Mutating a nanobody against a bacterial toxin

The starting design is a 123-residue nanobody that sits on a short helix of a bacterial toxin and on the loops nearby. Binding effects are estimated from modelled structures, and none has been tested experimentally.

Target sequence: MKQIRFNQDKNKKLKLTRGISFDEIAEIIKKVKTTTIEHPNKERYPKQRILLAKIRNHIYAVPFVEEVEYIFLKTIYPSEKYTKKLLKVK

Starting nanobody: QVQLVESGGGLVQAGGSLRLSCAASESFFSLEDMGWFRQAPGPEREFVATIELERGFPYYRNSVKGRFTISRDNAKNTVYLQMNNMKPEDTAVYYCAADRPNDYTPSLSDLYWGQGTQVTVSS

Co-folded model of the target and the binder:
């Protein structure tokens, strides 16, 4: 399993203003296999892929860059598309 | 600096509803997250709900999820917090808050804050 890295200042902001953190994402990645998809905006983010993580009945999208020894998490935002698709929310 | 003007607080019976508004002095284009924190008697303000203004993604404290709804009106540079099924523990001063893209925000003091509006839920 590759090492998980992220910007500590961004993690503080996510906790502060969004109530969600990379620490939570790292714990999910360690416990379960997560789905990975292509980034929908490859023109702006050509090196990024997206982890889909379930947190409290919602799917969150986590853009990341993969390096040889680690993955680097960029941000966290909710995905209504994948919440409906993967959790059968009507 | 960004100025935030709150309105809509007041007294409500348990189970009732209130709607808070916060108008920003700047276009939402210059802001990243905007929303609400609250402070009950006690030491710290707590996160309630925010919206990421670029894409409209909402984020909620677990204890309010399903009861509170955050929304925005881009034309008025205003966010709204619809608070339904209110409980006595929701009693607090509610503060509007915002930050900018690329701001260094390691703590609550780094956010832009409104002056606060009192919300009281009687049992």
């Amino acid at each position: 399993m590759k090492q998980i890295r992220f910007n500590q200042d961004k993690n503080k902001k996510l906790k502060l203003t969004r109530g969600i953190s990379f620490d939570e994402i790292a714990e999910i990645i360690k416990k379960v296999k997560t789905t990975t998809i292509e980034h929908p905006n490859k023109e702006r983010y050509p090196k990024q892929r997206i982890l889909l993580a379930k947190i409290r009945n919602h799917i969150y999208a986590v853009p990341f860059v993969e390096e040889v020894e680690y993955i680097f998490l960029k941000t966290i935002y909710p995905s209504e598309k994948y919440t409906k698709k993967l959790l059968k929310v009507k | 600096q960004v100025q935030l003007v709150e309105s809509g607080g007041g007294l409500v019976q348990a189970g009732g509803s209130l709607r808070l508004s916060c108008a920003a002095s700047e276009s939402f284009f210059s802001l990243e997250d905007m929303g609400w924190f609250r402070q009950a008697p006690g030491p710290e303000r707590e996160f309630v709900a925010t919206i990421e203004l670029e894409r409209g993604f909402p984020y909620y404290r677990n204890s309010v999820k399903g009861r509170f709804t955050i929304s925005r009106d881009n034309a008025k540079n205003t966010v709204y917090l619809q608070m339904n099924n209110m409980k006595p523990e929701d009693t607090a001063v509610y503060y509007c808050a915002a930050d900018r893209p690329n701001d260094y925000t390691p703590s609550l003091s780094d956010l832009y804050w409104g002056q606060g509006t009192q919300v009281t839920v009687s049992s």

Residues are numbered sequentially along each chain, without an antibody numbering scheme. The nanobody meets the helix with acidic residues: E32 in CDR1 forms salt bridges with target K13 and R18, D33 with R18, and D99 in CDR3 with K13. Target T17 takes hydrogen bonds from D33 and T50 and lies against F47 and L111, while L108 covers target L16. In CDR2, F57 and Y59 rest against target Y77 and P78.

1. P106V changes a CDR3 proline that only grazes target K12. Predicted affinity is higher, and this design becomes the current lead. V106 lies against target D9 and K12, although the nanobody's L111 loses its contact with T17. The branched valine probably fits the start of the helix more closely than the proline ring does.

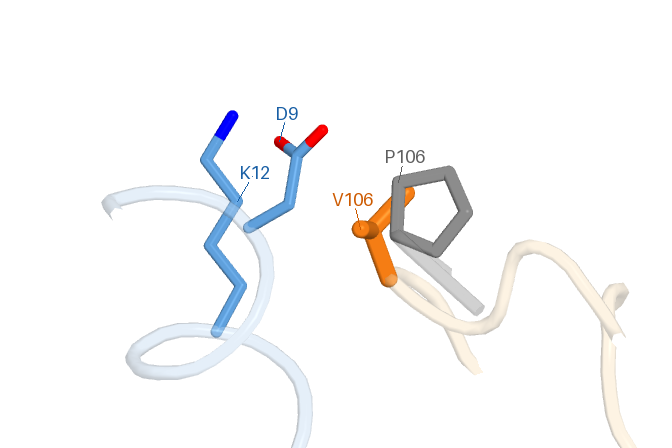
P106V beside target D9 and K12, with the old side chain gray, the new one orange and target residues blue. Each close-up shows one of several predicted models, with close polar atoms joined by dashes; the text goes by what most predictions agree on, which may be fewer bonds.

2. E52D+D99L changes two acids: E52 in CDR2, which pairs with target R18, and D99, which pairs with target K13. The modelled interaction gets weaker, so the lead stays. D52 keeps its salt bridge, L99 makes nonpolar contact with K13, and L111 regains T17 while V106 loses D9. The cost cannot be assigned to either mutation from this design alone.

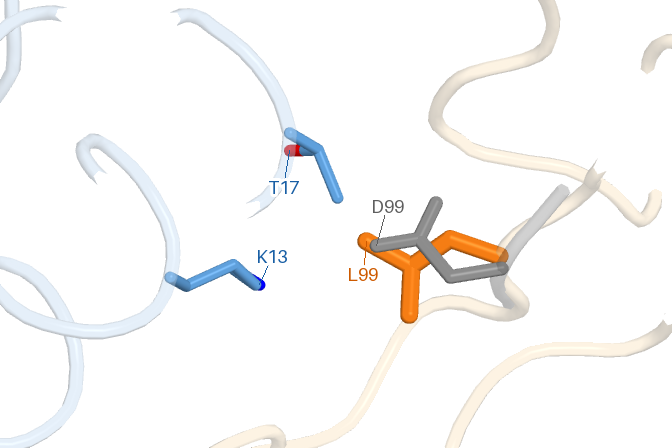
D99L with target K13 and T17.

3. Y59Q replaces the CDR2 tyrosine that hydrogen-bonds to target R18 and lies against R18, Y77 and P78. Predicted affinity is much lower, and the mutation is dropped. The nanobody can no longer be placed reliably on the target. Glutamine can form hydrogen bonds, but it lacks the flat ring that probably ties the helix and loop contacts together.

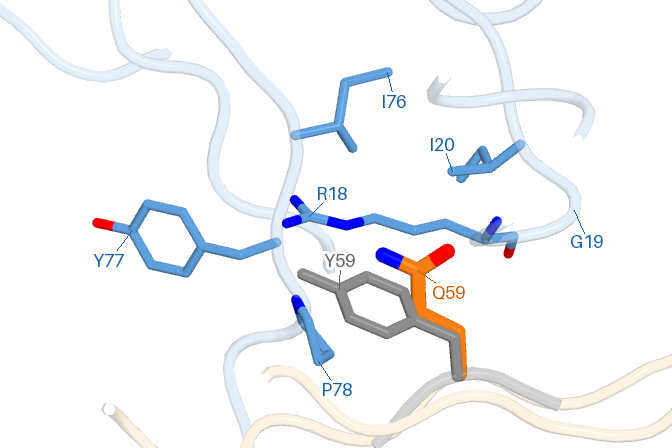
Y59Q on the lead's pose, with target R18, I76, Y77 and P78.

4. N102D+T105K alters two CDR3 residues: N102 has no lasting target contact, and T105 rests against target K13. The modelled interaction gets much weaker, and the pair is set aside. No dependable binding pose emerges, so there are no new contacts to show which of the added charges, if either, is responsible.

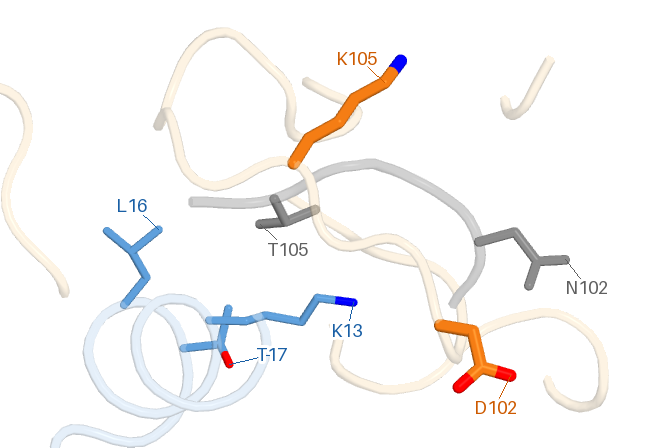
N102D+T105K with target K13, L16 and T17.

5. Y104G+T105K removes the CDR3 tyrosine that touches target D9 and again replaces the threonine beside K13. This time predicted affinity is higher, and both mutations enter the lead. G104 makes no stable contact, but K105 forms a backbone hydrogen bond with K13, and the nanobody's D103 takes over from E32 in pairing with that lysine. Glycine may let the loop settle differently, though the two effects are not separated.

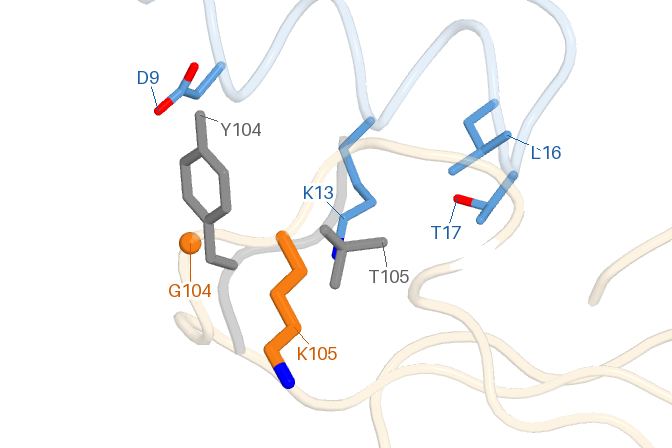
Y104G+T105K with target D9, K13, L16 and T17.

6. S107Y puts a large ring in place of a CDR3 serine that brushes target L16. The modelled interaction gets much weaker, and S107 is kept. Y107 finds no consistent partner, while elsewhere Y59 loses target I76 and Y77, and framework N62 loses target R56. These distant losses suggest that the bulk shifts the whole nanobody.

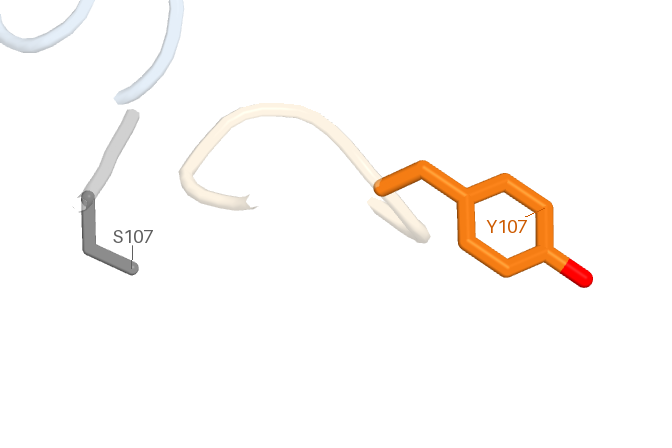
S107Y, with the old binder laid onto the new pose and no target residue close enough to draw.

7. V106Q revisits the valine lying against target D9 and K12. Predicted affinity falls sharply, so valine stays. The model gives no trustworthy arrangement of the complex. Although both target neighbours are charged, this spot seems to suit a compact nonpolar side chain better than a longer polar one.

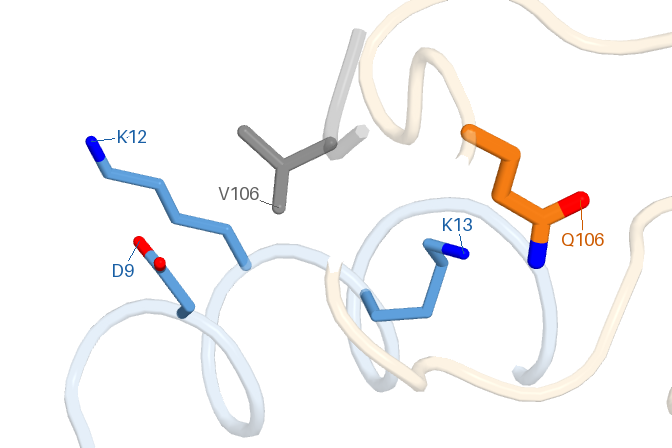
V106Q on the lead's pose, with target D9, K12 and K13.

8. F29S+E52D changes a CDR1 phenylalanine with no regular target contact and shortens E52, which both leans on target R18 and pairs with its charge. The modelled interaction gets weaker, and the lead is unchanged. S29 also stays clear of the target, while D52 keeps the salt bridge but loses the packing. E52D now appears in two weaker designs, which makes it a suspect without isolating it.

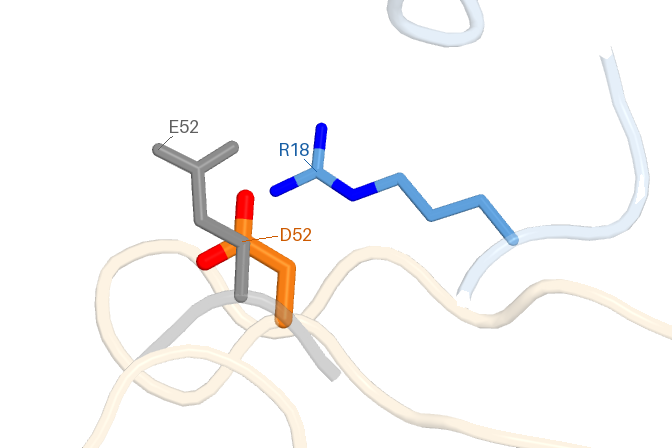
E52D with target R18.

9. Y59D+S107L replaces the tyrosine that spans target R18, I76, Y77 and P78, along with the serine near L16. Predicted affinity is far lower, and neither mutation is kept. The pose becomes too uncertain to read. Losing the ring at 59 and adding bulk at 107 each resemble an earlier setback, so either could be enough.

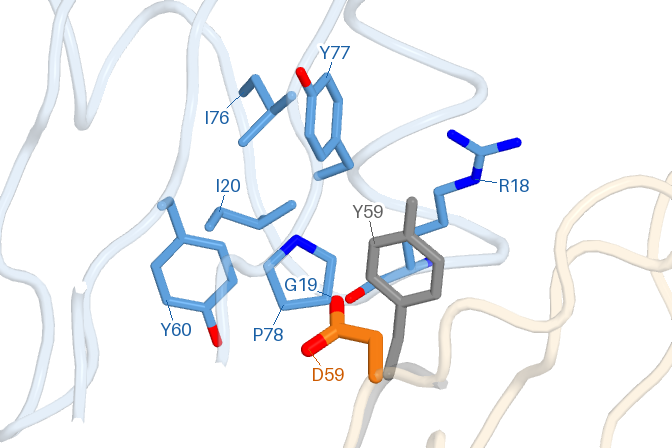
Y59D on the lead's pose, with target R18, I20, I76, Y77 and P78.

10. E52W exchanges the glutamate paired with target R18 for a large aromatic residue. The modelled interaction gets stronger, making this the current lead. W52 lies against R18 and Y77, Y59 extends its contacts to target I20, and framework K65 hydrogen-bonds to target H58. The gain may come from the new packing, or from removing an acid where the nanobody's E32 and D33 already serve R18.

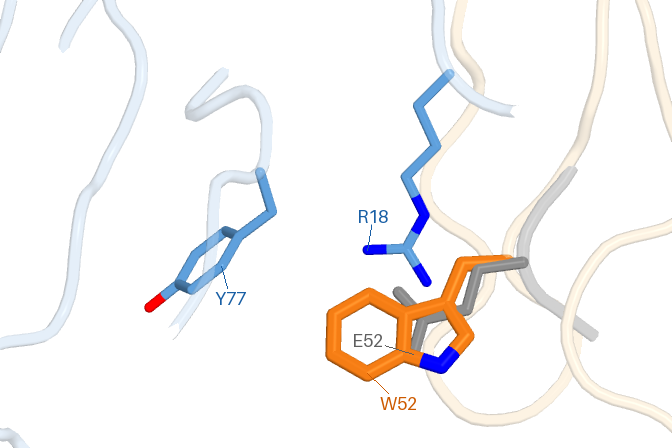
E52W with target R18 and Y77.

11. N102D, now alone, adds a negative charge at a CDR3 position with no persistent target contact. Predicted affinity is lower, so N102 remains. D102 makes no lasting contact either, and the contacts do not explain the loss.

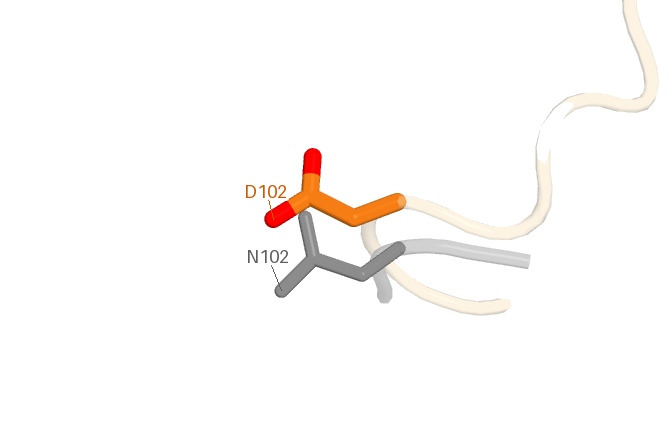
N102D, with no target residue close enough to draw.

12. L111R changes a CDR3 leucine that lies against target L16 and T17. The modelled interaction gets far weaker, and the mutation is discarded. No convincing pose is found. Arginine brings a long, charged side chain to an uncharged patch on an otherwise basic helix, which is probably a poor match.

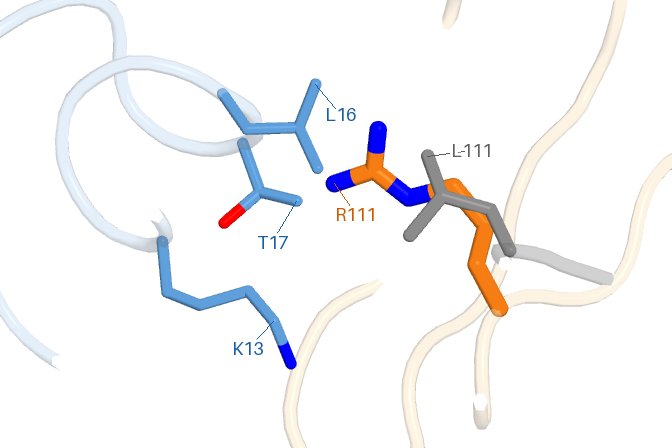
L111R on the lead's pose, with target K13, L16 and T17.

13. Y59W+D99S enlarges the ring that contacts target R18, I20, I76, Y77 and P78, and removes the acid paired with K13. Predicted affinity drops steeply, and the lead holds. W59 hydrogen-bonds to the R18 backbone and keeps only R18 and P78, while S99 just reaches T17. The nanobody's R100 gains a backbone hydrogen bond with K13, but F47 loses T17, F57 loses Y77 and K65 loses H58. Tryptophan may fit the tyrosine's site badly, although D99S could share the cost.

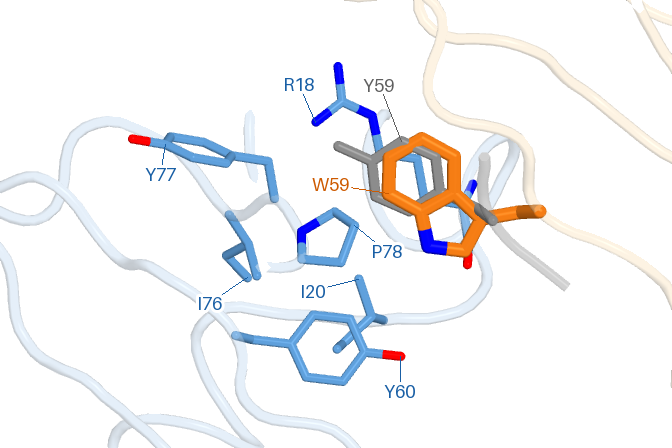
Y59W with target R18, I20, I76, Y77 and P78.

14. F29S+D99L combines the change at the non-contacting phenylalanine with replacement of the aspartate paired with target K13. The modelled interaction gets stronger, and both mutations join the lead. S29 remains off the target. L99 lies against K13, which regains its salt bridge with E32 and forms a backbone hydrogen bond with N102. K65 switches from target H58 to Y60, while D33 loses its packing with R18 and Y59 its hydrogen bond to it.

Leucine plausibly covers the lysine's hydrocarbon stem while E32 meets its charge, but neither mutation is tested alone. Both earlier accompanied E52D, which adds to the suspicion of that mutation, although the lead has changed since.

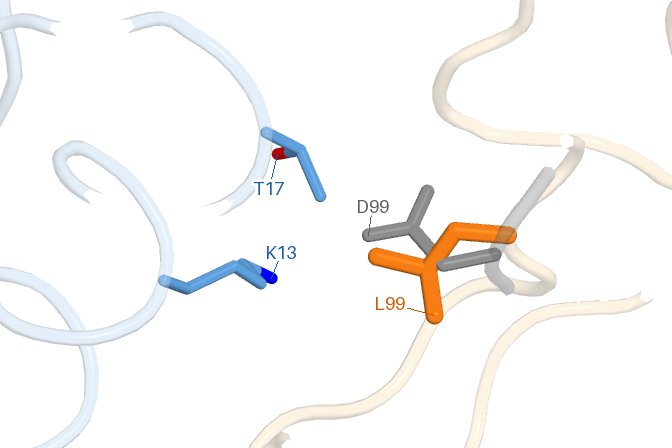
D99L with target K13 and T17.

15. E32Y replaces the CDR1 glutamate that forms salt bridges with target K13 and R18. Predicted affinity is much lower, so E32 is retained. Y32 hydrogen-bonds to target K10 and R18 and leans on R18. T50, Y59 and L111 also gain contacts, while N102 loses its bond with K13. The neutral contacts apparently cannot replace an acid placed between two positive charges.

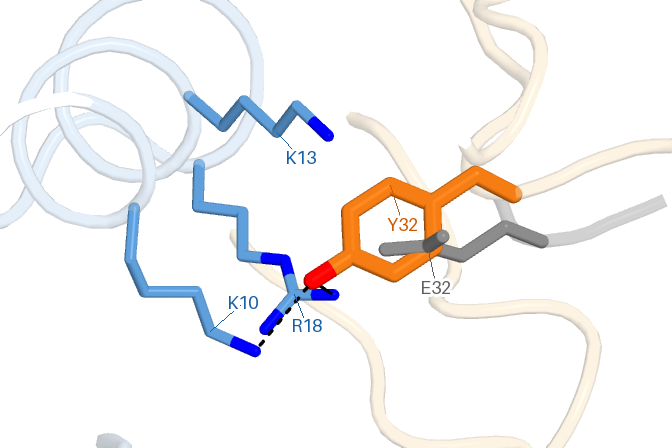
E32Y with target K10, K13 and R18.

16. W52A strips away the ring lying against target R18 and Y77. Predicted affinity is essentially unchanged, and the lead keeps W52. A52 only skims R18, K105 picks up target D9, and D33 loses its packing with T17. The ring therefore seems dispensable, and the earlier gain from E52W may owe more to removing the glutamate.

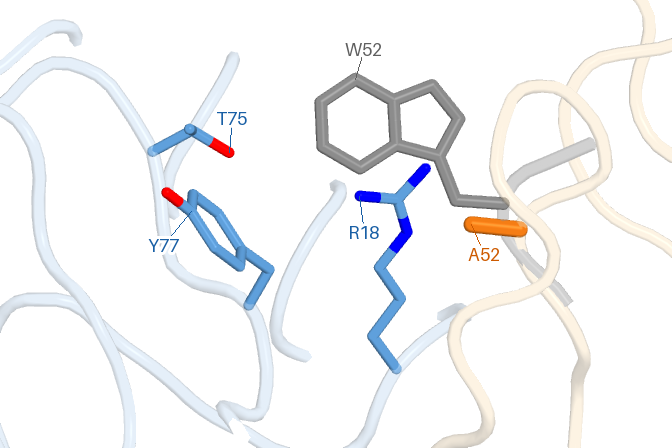
W52A with target R18, T75 and Y77.

17. Y59L+L111S changes the tyrosine spanning target R18, I20 and the I76–P78 loop, together with the leucine against T17. The modelled interaction is greatly weakened, and the pair is rejected. The complex has no well-defined pose. Leucine probably cannot reproduce the tyrosine's ring and hydrogen bond, and serine offers little nonpolar surface, but their shares are unknown.

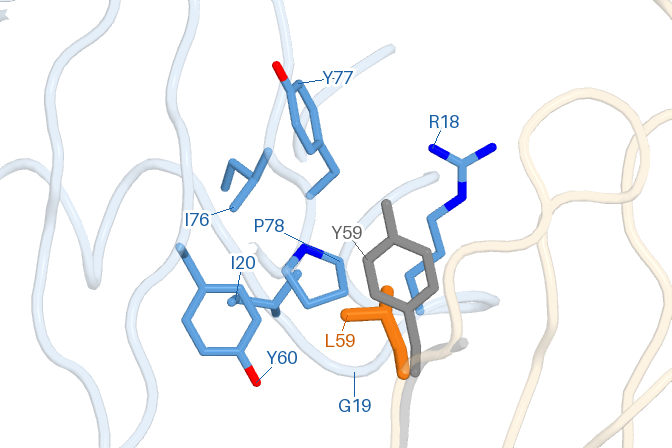
Y59L on the lead's pose, with target R18, I20, I76, Y77 and P78.

18. L99I swaps the leucine against target K13 for its isomer. Predicted affinity is lower, and leucine stays. I99 makes only glancing contact with K13 and T17, and N102 loses its backbone hydrogen bond with K13. Branching closer to the backbone probably gives a poorer fit along the lysine.

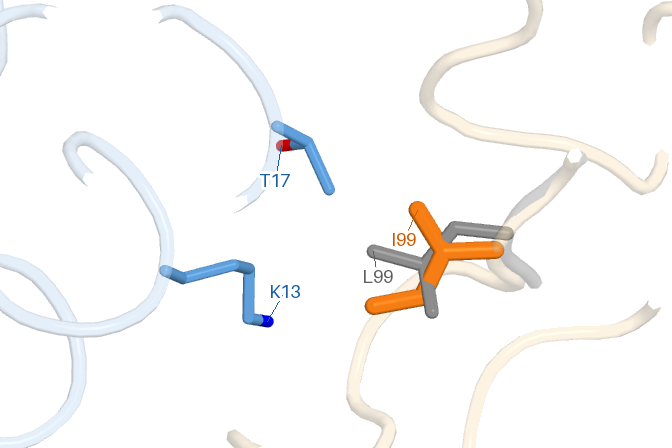
L99I with target K13 and T17.

19. L111N puts a polar residue of similar size in place of the leucine against target T17. The modelled interaction gets much weaker, and L111 is kept. The nanobody's placement becomes unreliable. Together with L111R, this suggests that the position needs nonpolar character and that matching the size is not enough.

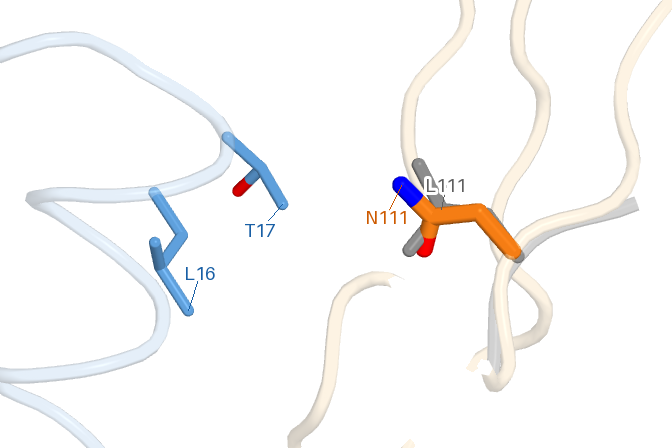
L111N on the lead's pose, with target L16 and T17.

Design 14 is the best overall, carrying F29S+E52W+D99L+Y104G+T105K+P106V. Its predicted affinity is far higher than that of the starting design, and its interface is modelled with confidence.

Final nanobody: QVQLVESGGGLVQAGGSLRLSCAASESFSSLEDMGWFRQAPGPEREFVATIWLERGFPYYRNSVKGRFTISRDNAKNTVYLQMNNMKPEDTAVYYCAALRPNDGKVSLSDLYWGQGTQVTVSS

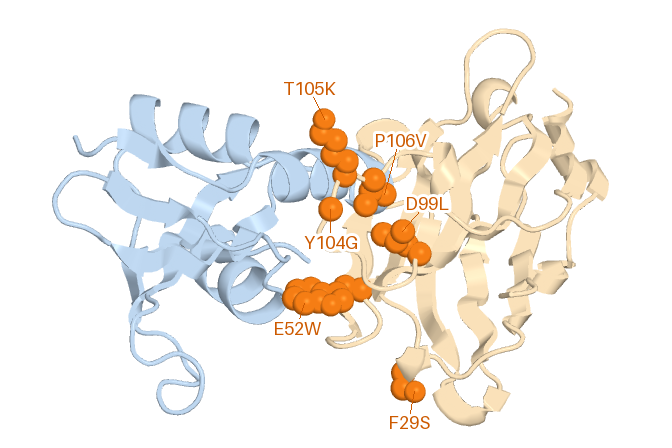
The final complex, with the target pale blue, the nanobody pale orange and the side chains that differ from the start as orange spheres.

The predictions favor a binder that grips the target's K13–R18 stretch and the I76–P78 loop together. On the nanobody, that means tyrosine at 59 to span the two, supported by F57, and an acid at 32 between target K13 and R18. F47, D33 and T50 hold target T17 and its neighbours throughout most of the series, though they are never mutated. In CDR3, the models prefer leucine at 111 against T17, leucine over isoleucine at 99 along K13, valine at 106 and a small residue at 107, with G104 and K105 supported only as a pair.

Although this face of the target is basic, the predictions do not reward every acid. Position 52 does well with either tryptophan or alanine, and aspartate at 102 is unfavorable. The changes predicted to be most worth avoiding are replacing Y59, removing the charge of E32, adding bulk at 107, and putting polar or charged side chains at 106 or 111.